Single substitutions in a nanobody designed against a bacterial peptidase S26 domain

The target was a bacterial peptidase S26 domain-containing protein.

Target sequence: MFKVFEVSGYSLYPLLKEAERIFCIKVFSFSSLKPLDIVVFYKEPQGLMIKQIKSIDQEQYFVVGTNADSIDSRDFGTISKNEIKYKLLFKF

Starting nanobody sequence: QVQLVESGGALVQPGGSLRLSCAASGFTYPIKVMSWYRQAPGKEREWVAAIDTDRSSTSYEDSVKGRFTISRDDARNTVYLQMNSLKPEDTAVYYCARVVIYDDWVYEYWGQGTQVTVSS

A model of the two together, with the target as the first chain:
């Protein structure tokens, strides 16, 4: 399954910019994920967010935003693969 | 308060045409991109087409290119999907959606869907 996202504000700036659109593919249990992939994931209680994978250790994913005050793994720890819903394929 | 309402789904024969509508209301943030998705029985919801008002552009999934046309009436805040040369594999529930990332948060807005059935 694919999904198109409208990017607004300063999400992951400058990796993503205001007025960009991103085309994403669903992440399955067999999907390959690597550092620098941009992913959409669900994390209680924060909700559905987009971040970049910084590191992976034993199927635990450390995800970060690009702003110093981003709420990310520096705040809530790693996430598991089943929490990752989409990954970015390309921008347009 | 926020609402997307699809309409226009019907039973049609192969080769027929159908026009879907998606009326949007209650959004405080201007809608720039609206998309159509579809979900066939036993399959995952699939992206079909998108319209980008800011860029005056449209995009389509390969299997519908040349047959489907997405358009928008800004005065009515309504998005359309004109479906021509319909095939049995186009049978699905069709959804309109707005999916936006704002300051790292993802917001998804979906309609309830409208059934399109292509059968002889």
């Amino acid at each position: 399954m694919f999904k198109v996202f409208e990017v607004s504000g300063y999400s992951l700036y400058p990796l993503l910019k205001e007025a960009e659109r991103i085309f994403c593919i669903k992440v399955f249990s067999f999907s390959s994920l690597k550092p620098l992939d941009i992913v959409v994931f669900y994390k209680e209680p924060q909700g559905l967010m987009i971040k970049q994978i910084k590191s992976i250790d034993q199927e635990q994913y450390f995800v970060v935003g690009t702003n110093a005050d981003s709420i990310d793994s520096r705040d809530f720890g790693t996430i598991s693969k089943n929490e990752i819903k989409y990954k970015l394929l390309f921008k347009f | 308060q926020v609402q997307l309402v699809e309409s226009g789904g019907a039973l049609v024969q192969p080769g027929g045409s159908l026009r879907l509508s998606c009326a949007a209301s209650g959004f405080t943030y201007p809608i720039k991109v609206m998309s159509w998705y579809r979900q066939a029985p036993g399959k995952e919801r699939e992206w079909v087409a998108a319209i980008d008002t800011d860029r005056s552009s449209t995009s389509y999934e390969d299997s519908v290119k040349g047959r489907f046309t997405i358009s928008r009436d800004d005065a009515r805040n309504t998005v359309y999907l004109q479906m021509n040369s319909l095939k049995p594999e186009d049978t699905a529930v069709y959804y309109c959606a707005r999916v936006v990332i704002y300051d790292d948060w993802v917001y998804e807005y979906w309609g309830q869907g409208t059934q399109v059935t292509v059968s002889s």

Nothing was measured experimentally: all structures and effects on binding were computed predictions.

(1) V100L, in CDR3 (numbering is sequential along each chain), left predicted binding essentially unchanged from the starting design, which served as the reference until a candidate outperformed it. Leucine lay against target Glu6 as valine had, and its extra carbon found no new partner.

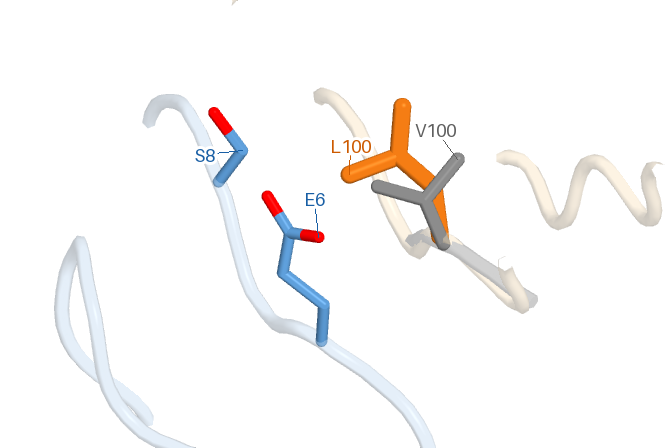
V100L beside target Glu6 and Ser8, with the old side chain in gray, the new one in orange and target residues in blue. Dashes in these pictures mark polar contacts in a single prediction; the text follows the consensus of the predictions, so the two can differ.

(2) The CDR3 candidate V99W was predicted to bind far more weakly. Binder Val99 had rested on target Lys3 and Phe5 while pairing its backbone with that of target Glu6. The candidate could not be placed reliably, so it could only be inferred that the double ring fitted poorly against this strand.

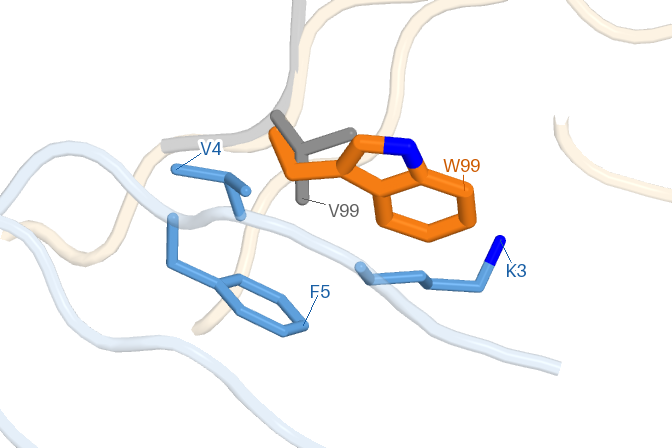
V99W with target Lys3, Val4 and Phe5.

(3) E108D, also in CDR3, reduced predicted binding. Binder Glu108 had formed a salt bridge with target Lys3, and no dependable complex emerged with aspartate. Because the charge was preserved, the loss of one methylene's reach was a plausible cause.

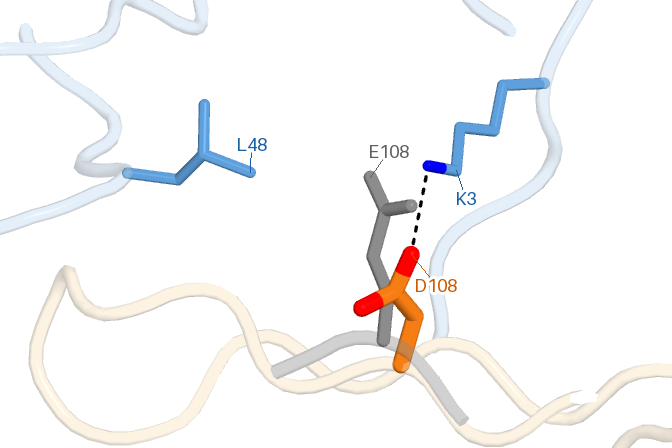
E108D near target Lys3 and Leu48.

(4) With D103Q in CDR3, predicted binding stayed about the same. Both residues hydrogen-bonded to target Ser11 through their own backbone, which probably explained why the negative charge was dispensable.

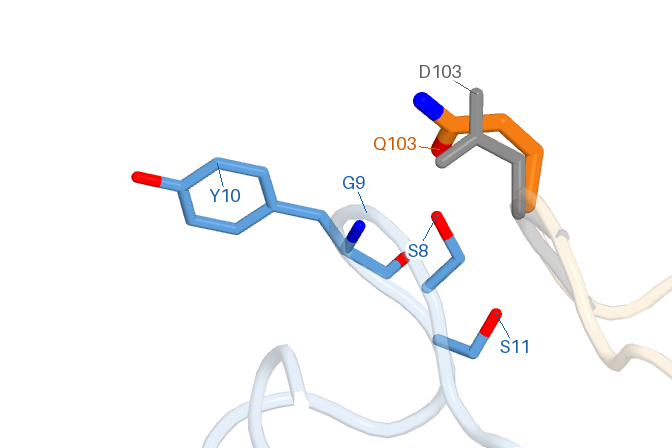
D103Q along the target loop from Ser8 to Ser11.

(5) E108R was expected to reduce affinity sharply. The binding mode became uncertain, but the substitution put a positive charge where glutamate had paired with target Lys3. Together with E108D, this suggested that the lysine needed a partner that was both acidic and long enough.

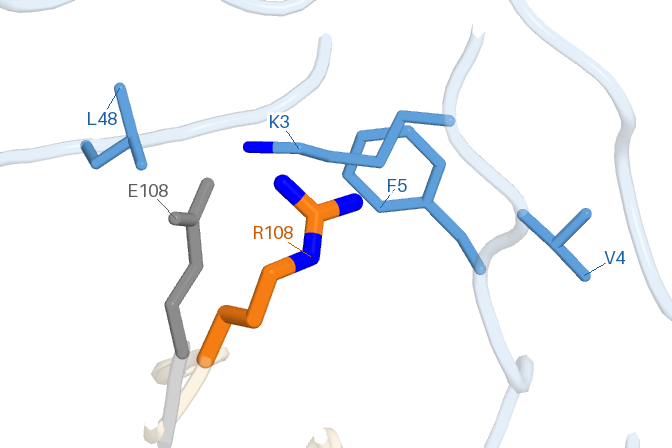
E108R, superimposed on the earlier design's pose, with target Lys3, Phe5 and Leu48.

(6) V99H performed on a par with the reference in silico. Histidine preserved the packing against target Lys3 and Phe5 and the backbone bond to target Glu6, while contacts elsewhere were both gained and lost. A single ring evidently could be accommodated here.

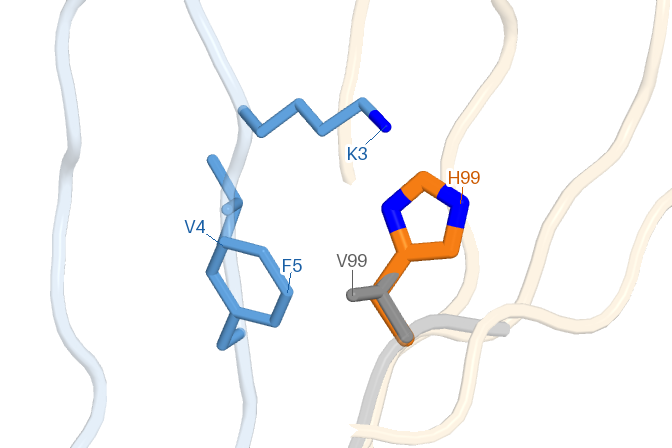
V99H beside target Lys3, Val4 and Phe5.

(7) The CDR3 substitution V106W underperformed by a wide margin in silico. Binder Val106 had sat among target Phe5, Val40, Leu48 and Met49, sharing a backbone hydrogen bond with that leucine. No trustworthy placement was found for the candidate, possibly because this hydrophobic site lacked room for an indole.

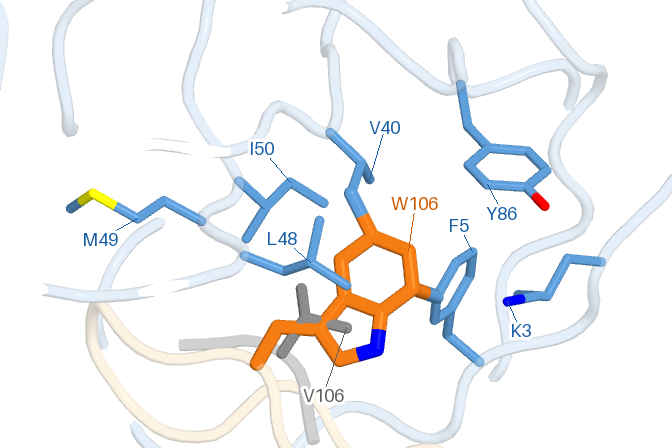
V106W among target Phe5, Val40, Leu48, Met49 and Tyr86.

(8) Predicted binding was greatly reduced by I101W in CDR3. Binder Ile101 had contacted target Phe5, Val7, Ile22 and Ile50, with its backbone bonded to target Glu6 and Ser8. The new complex was too uncertain to interpret, although a residue held by two backbone pairings would presumably have little freedom to absorb added bulk.

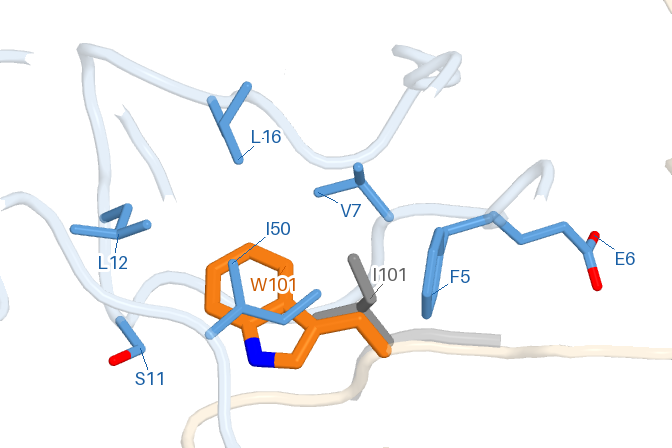
I101W with target Phe5, Val7, Leu12, Leu16 and Ile50.

(9) V106I was predicted to bind far worse, and its position on the target was unresolved. Isoleucine retains valine's branching and hydrophobicity and adds just one carbon, so the result hinted at a strict size limit between target Phe5, Val40 and Leu48.

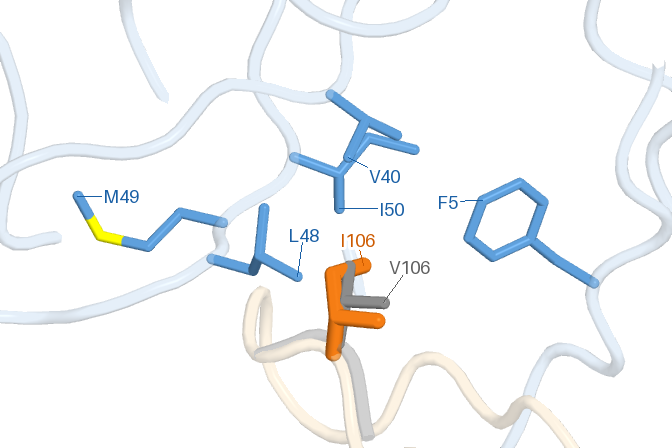
V106I among target Phe5, Val40, Leu48, Met49 and Ile50.

(10) In CDR1, K32H made no appreciable difference to predicted binding. Histidine still touched target Glu6 but gave up lysine's salt bridge to target Glu18, implying that this ion pair contributed little overall.

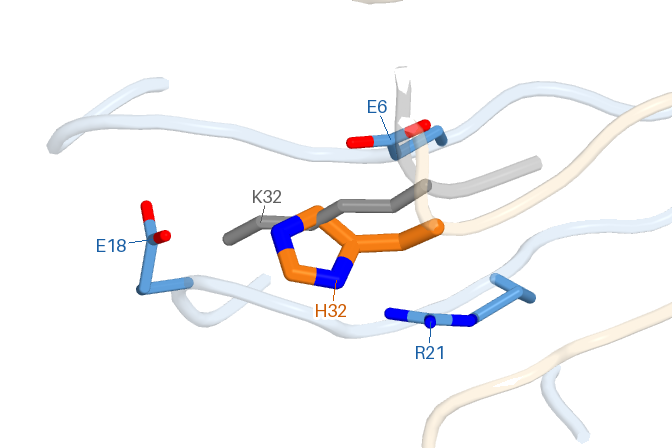
K32H near target Glu6, Glu18 and Arg21.

(11) Predicted binding was about level after W105D in CDR3. Tryptophan had lain across target Gly47 and Met49, whereas aspartate only grazed target Leu48 and Met49. Despite its size, the ring therefore appeared to add little to the interface.

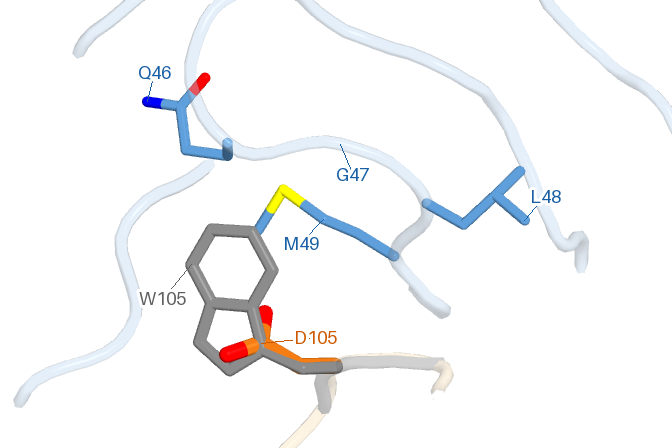
W105D beside the target strand from Gln46 to Met49.

(12) V99F was predicted to bind far more tightly and became the reference. Phenylalanine kept valine's contacts with target Lys3, Phe5 and Glu6 and also reached target Val4. In the binder's framework, Tyr37 moved its hydrogen bond from the backbone of target Val4 to that of target Phe2, while binder Lys32 and Arg55 gained packing against target Arg21 and Phe92, respectively. A flat, nonpolar ring probably covered this strand better than the small valine, polar histidine or larger tryptophan.

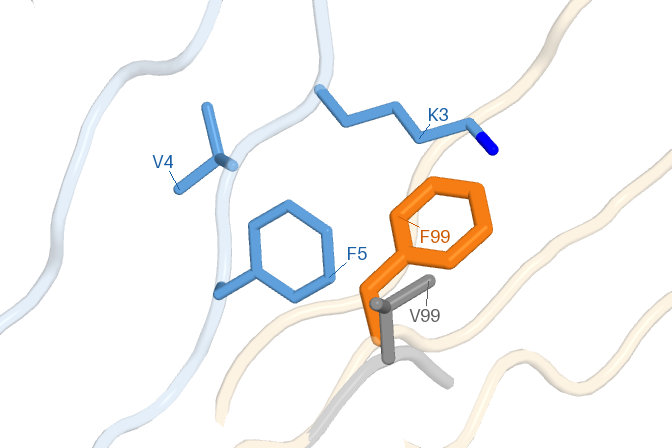
V99F with target Lys3, Val4 and Phe5.

(13) I101L, added to the Phe99 reference, left predicted binding much as it was. Leucine reproduced the contacts with target Phe5, Val7, Ile22 and Ile50 and both backbone pairings. The site seemed to accept different branching at the same aliphatic volume, and isoleucine was retained.

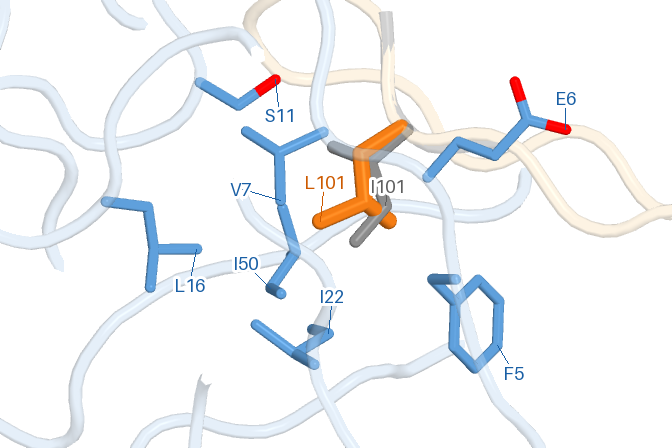
I101L among target Phe5, Val7, Ile22 and Ile50.

(14) The CDR1 candidate Y29S outperformed the reference in silico, and the substitution was carried forward with V99F. Neither tyrosine nor serine touched the target consistently. Binder Asp104 gained packing against target Leu12, but the contacts did not clearly explain the improvement.

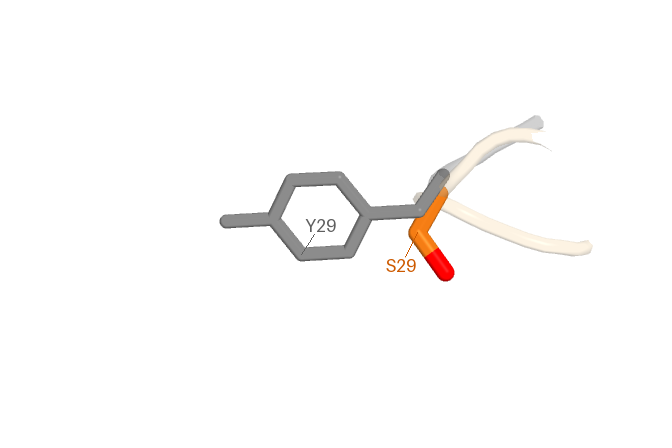
Y29S, with no target residue near enough to be drawn.

(15) V33E, in CDR1, was expected to reduce affinity substantially. Binder Val33 had packed against target Val4, Glu6 and Arg21 and bonded to that glutamate through its own backbone. The new residue lost both interactions with target Glu6 and formed no salt bridge with target Arg21. Repulsion between the two carboxylates was a likely cause.

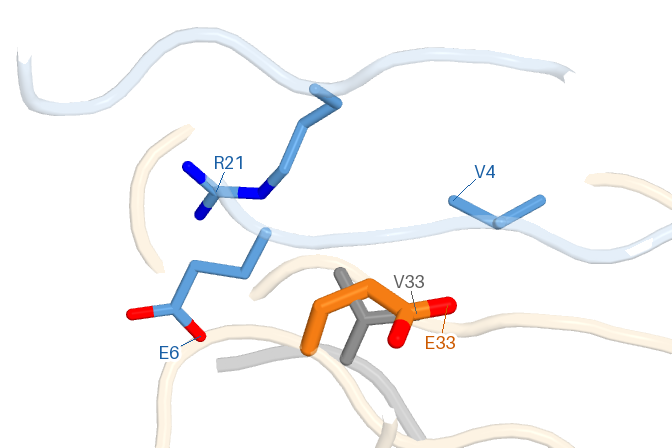
V33E beside target Val4, Glu6 and Arg21.

(16) F99I was predicted to bind more weakly. Isoleucine kept the contacts with target Lys3, Phe5 and Glu6, but several changes that had accompanied phenylalanine were reversed. Binder Tyr37 returned to the backbone of target Val4, and binder Lys32 and Arg55 lost their added packing. The ring's advantage may thus have lain partly in how it seated the rest of the nanobody.

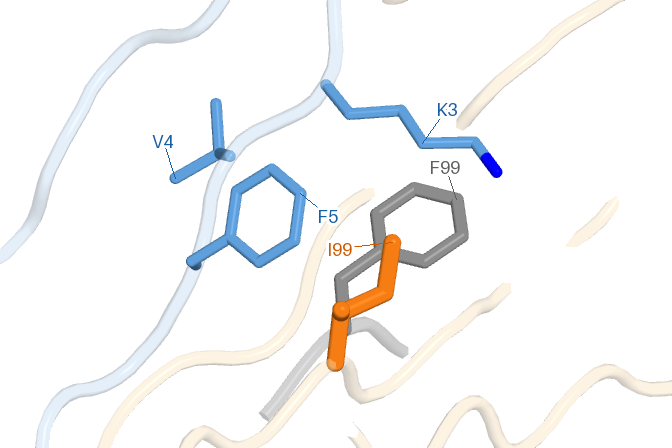
F99I with target Lys3, Val4 and Phe5.

(17) V106W, now on the reference carrying Y29S+V99F, again greatly reduced predicted binding. This time the complex could be interpreted: tryptophan touched target Phe5, Val40, Leu48 and Tyr86, but lost target Met49 and Ile50 and the backbone hydrogen bond to target Leu48. Its bulk appeared to push the binder's main chain away from the target strand.

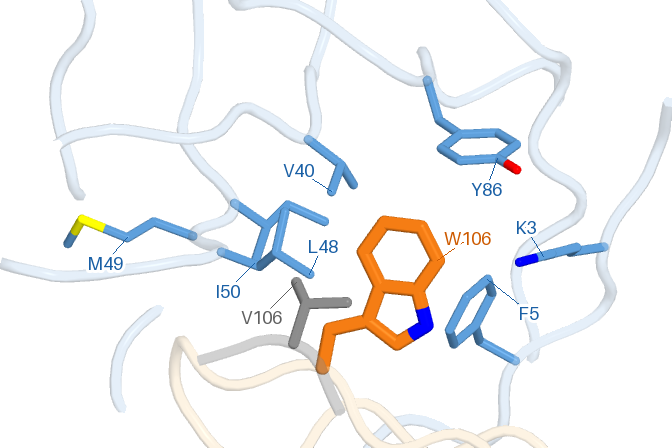
V106W with target Phe5, Val40, Leu48, Ile50 and Tyr86.

(18) I101F underperformed heavily in silico. Both backbone pairings survived, as did packing against target Val7 and Ile50, but the ring exchanged target Phe5 and Ile22 for target Leu12 and Leu16. Alongside the tryptophan and leucine results, this pointed to a site shaped for a medium-sized aliphatic group.

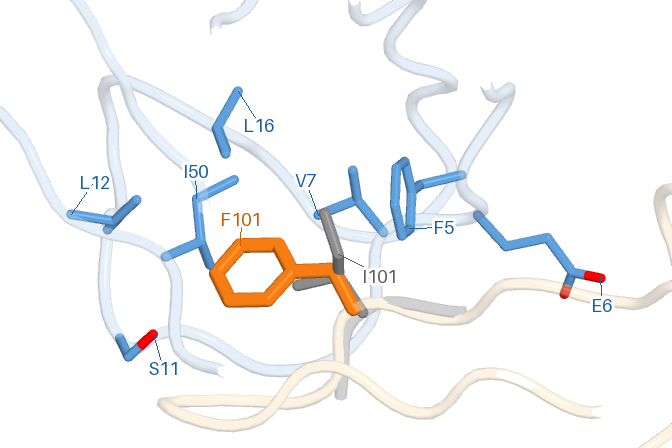
I101F among target Phe5, Val7, Leu12, Leu16 and Ile50.

(19) V106A improved predicted binding and was retained. Alanine kept the packing and backbone hydrogen bond with target Leu48 while giving up valine's contacts with target Phe5, Val40, Met49 and Ile50. Given the penalties for isoleucine and tryptophan, an uncrowded backbone pairing probably mattered more here than extensive side-chain contact.

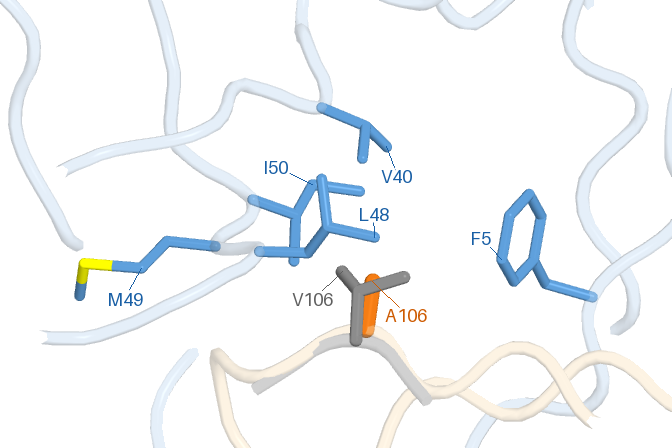
V106A beside target Phe5, Val40, Leu48, Met49 and Ile50.

The best design overall, Y29S+V99F+V106A, had a confidently modelled interface and was predicted to bind far better than the starting nanobody.

Final sequence: QVQLVESGGALVQPGGSLRLSCAASGFTSPIKVMSWYRQAPGKEREWVAAIDTDRSSTSYEDSVKGRFTISRDDARNTVYLQMNSLKPEDTAVYYCARFVIYDDWAYEYWGQGTQVTVSS

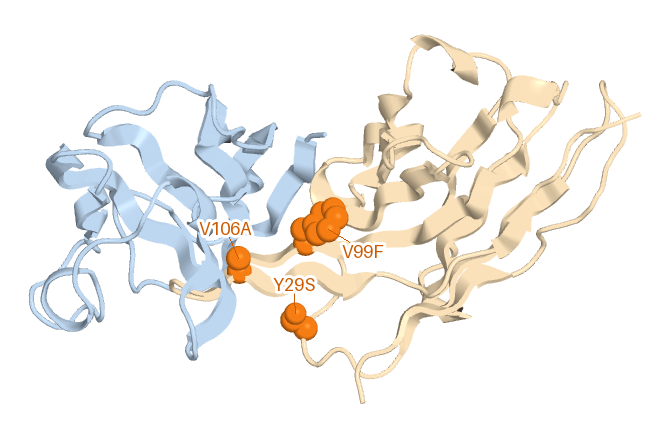
The final complex, with the target in pale blue, the binder in pale orange and the Y29S+V99F+V106A side chains as orange spheres.

Taken together, the predictions favored a binder whose CDR3 paired its backbone with two stretches of the target: binder positions 99, 101 and 103 with target Glu6 and Ser8, and binder positions 104 and 106 with target Ile50 and Leu48. Three binder side chains along this loop had distinct preferences. Position 99 did best with phenylalanine over target Lys3 to Phe5, position 101 with isoleucine or leucine in the hydrophobic site around target Val7, and position 106 with a residue as small as alanine.

Around this core, the predictions favored glutamate at binder position 108, opposite target Lys3, and valine over glutamate at binder position 33, next to target Glu6. Serine was preferred to tyrosine at binder position 29 for reasons that remained unclear. Binder positions 32, 100, 103 and 105 each tolerated the one substitution tried. Salt bridges also joined binder Asp52 and Asp54 to target Arg21, binder Arg98 to target Glu6, and binder Asp104 to target Lys51, but their importance was not tested.

The binder changes that the predictions disfavored were tryptophan at 99, aromatic rings at 101, residues larger than valine at 106, a shorter or positive side chain at 108, and a negative charge at 33.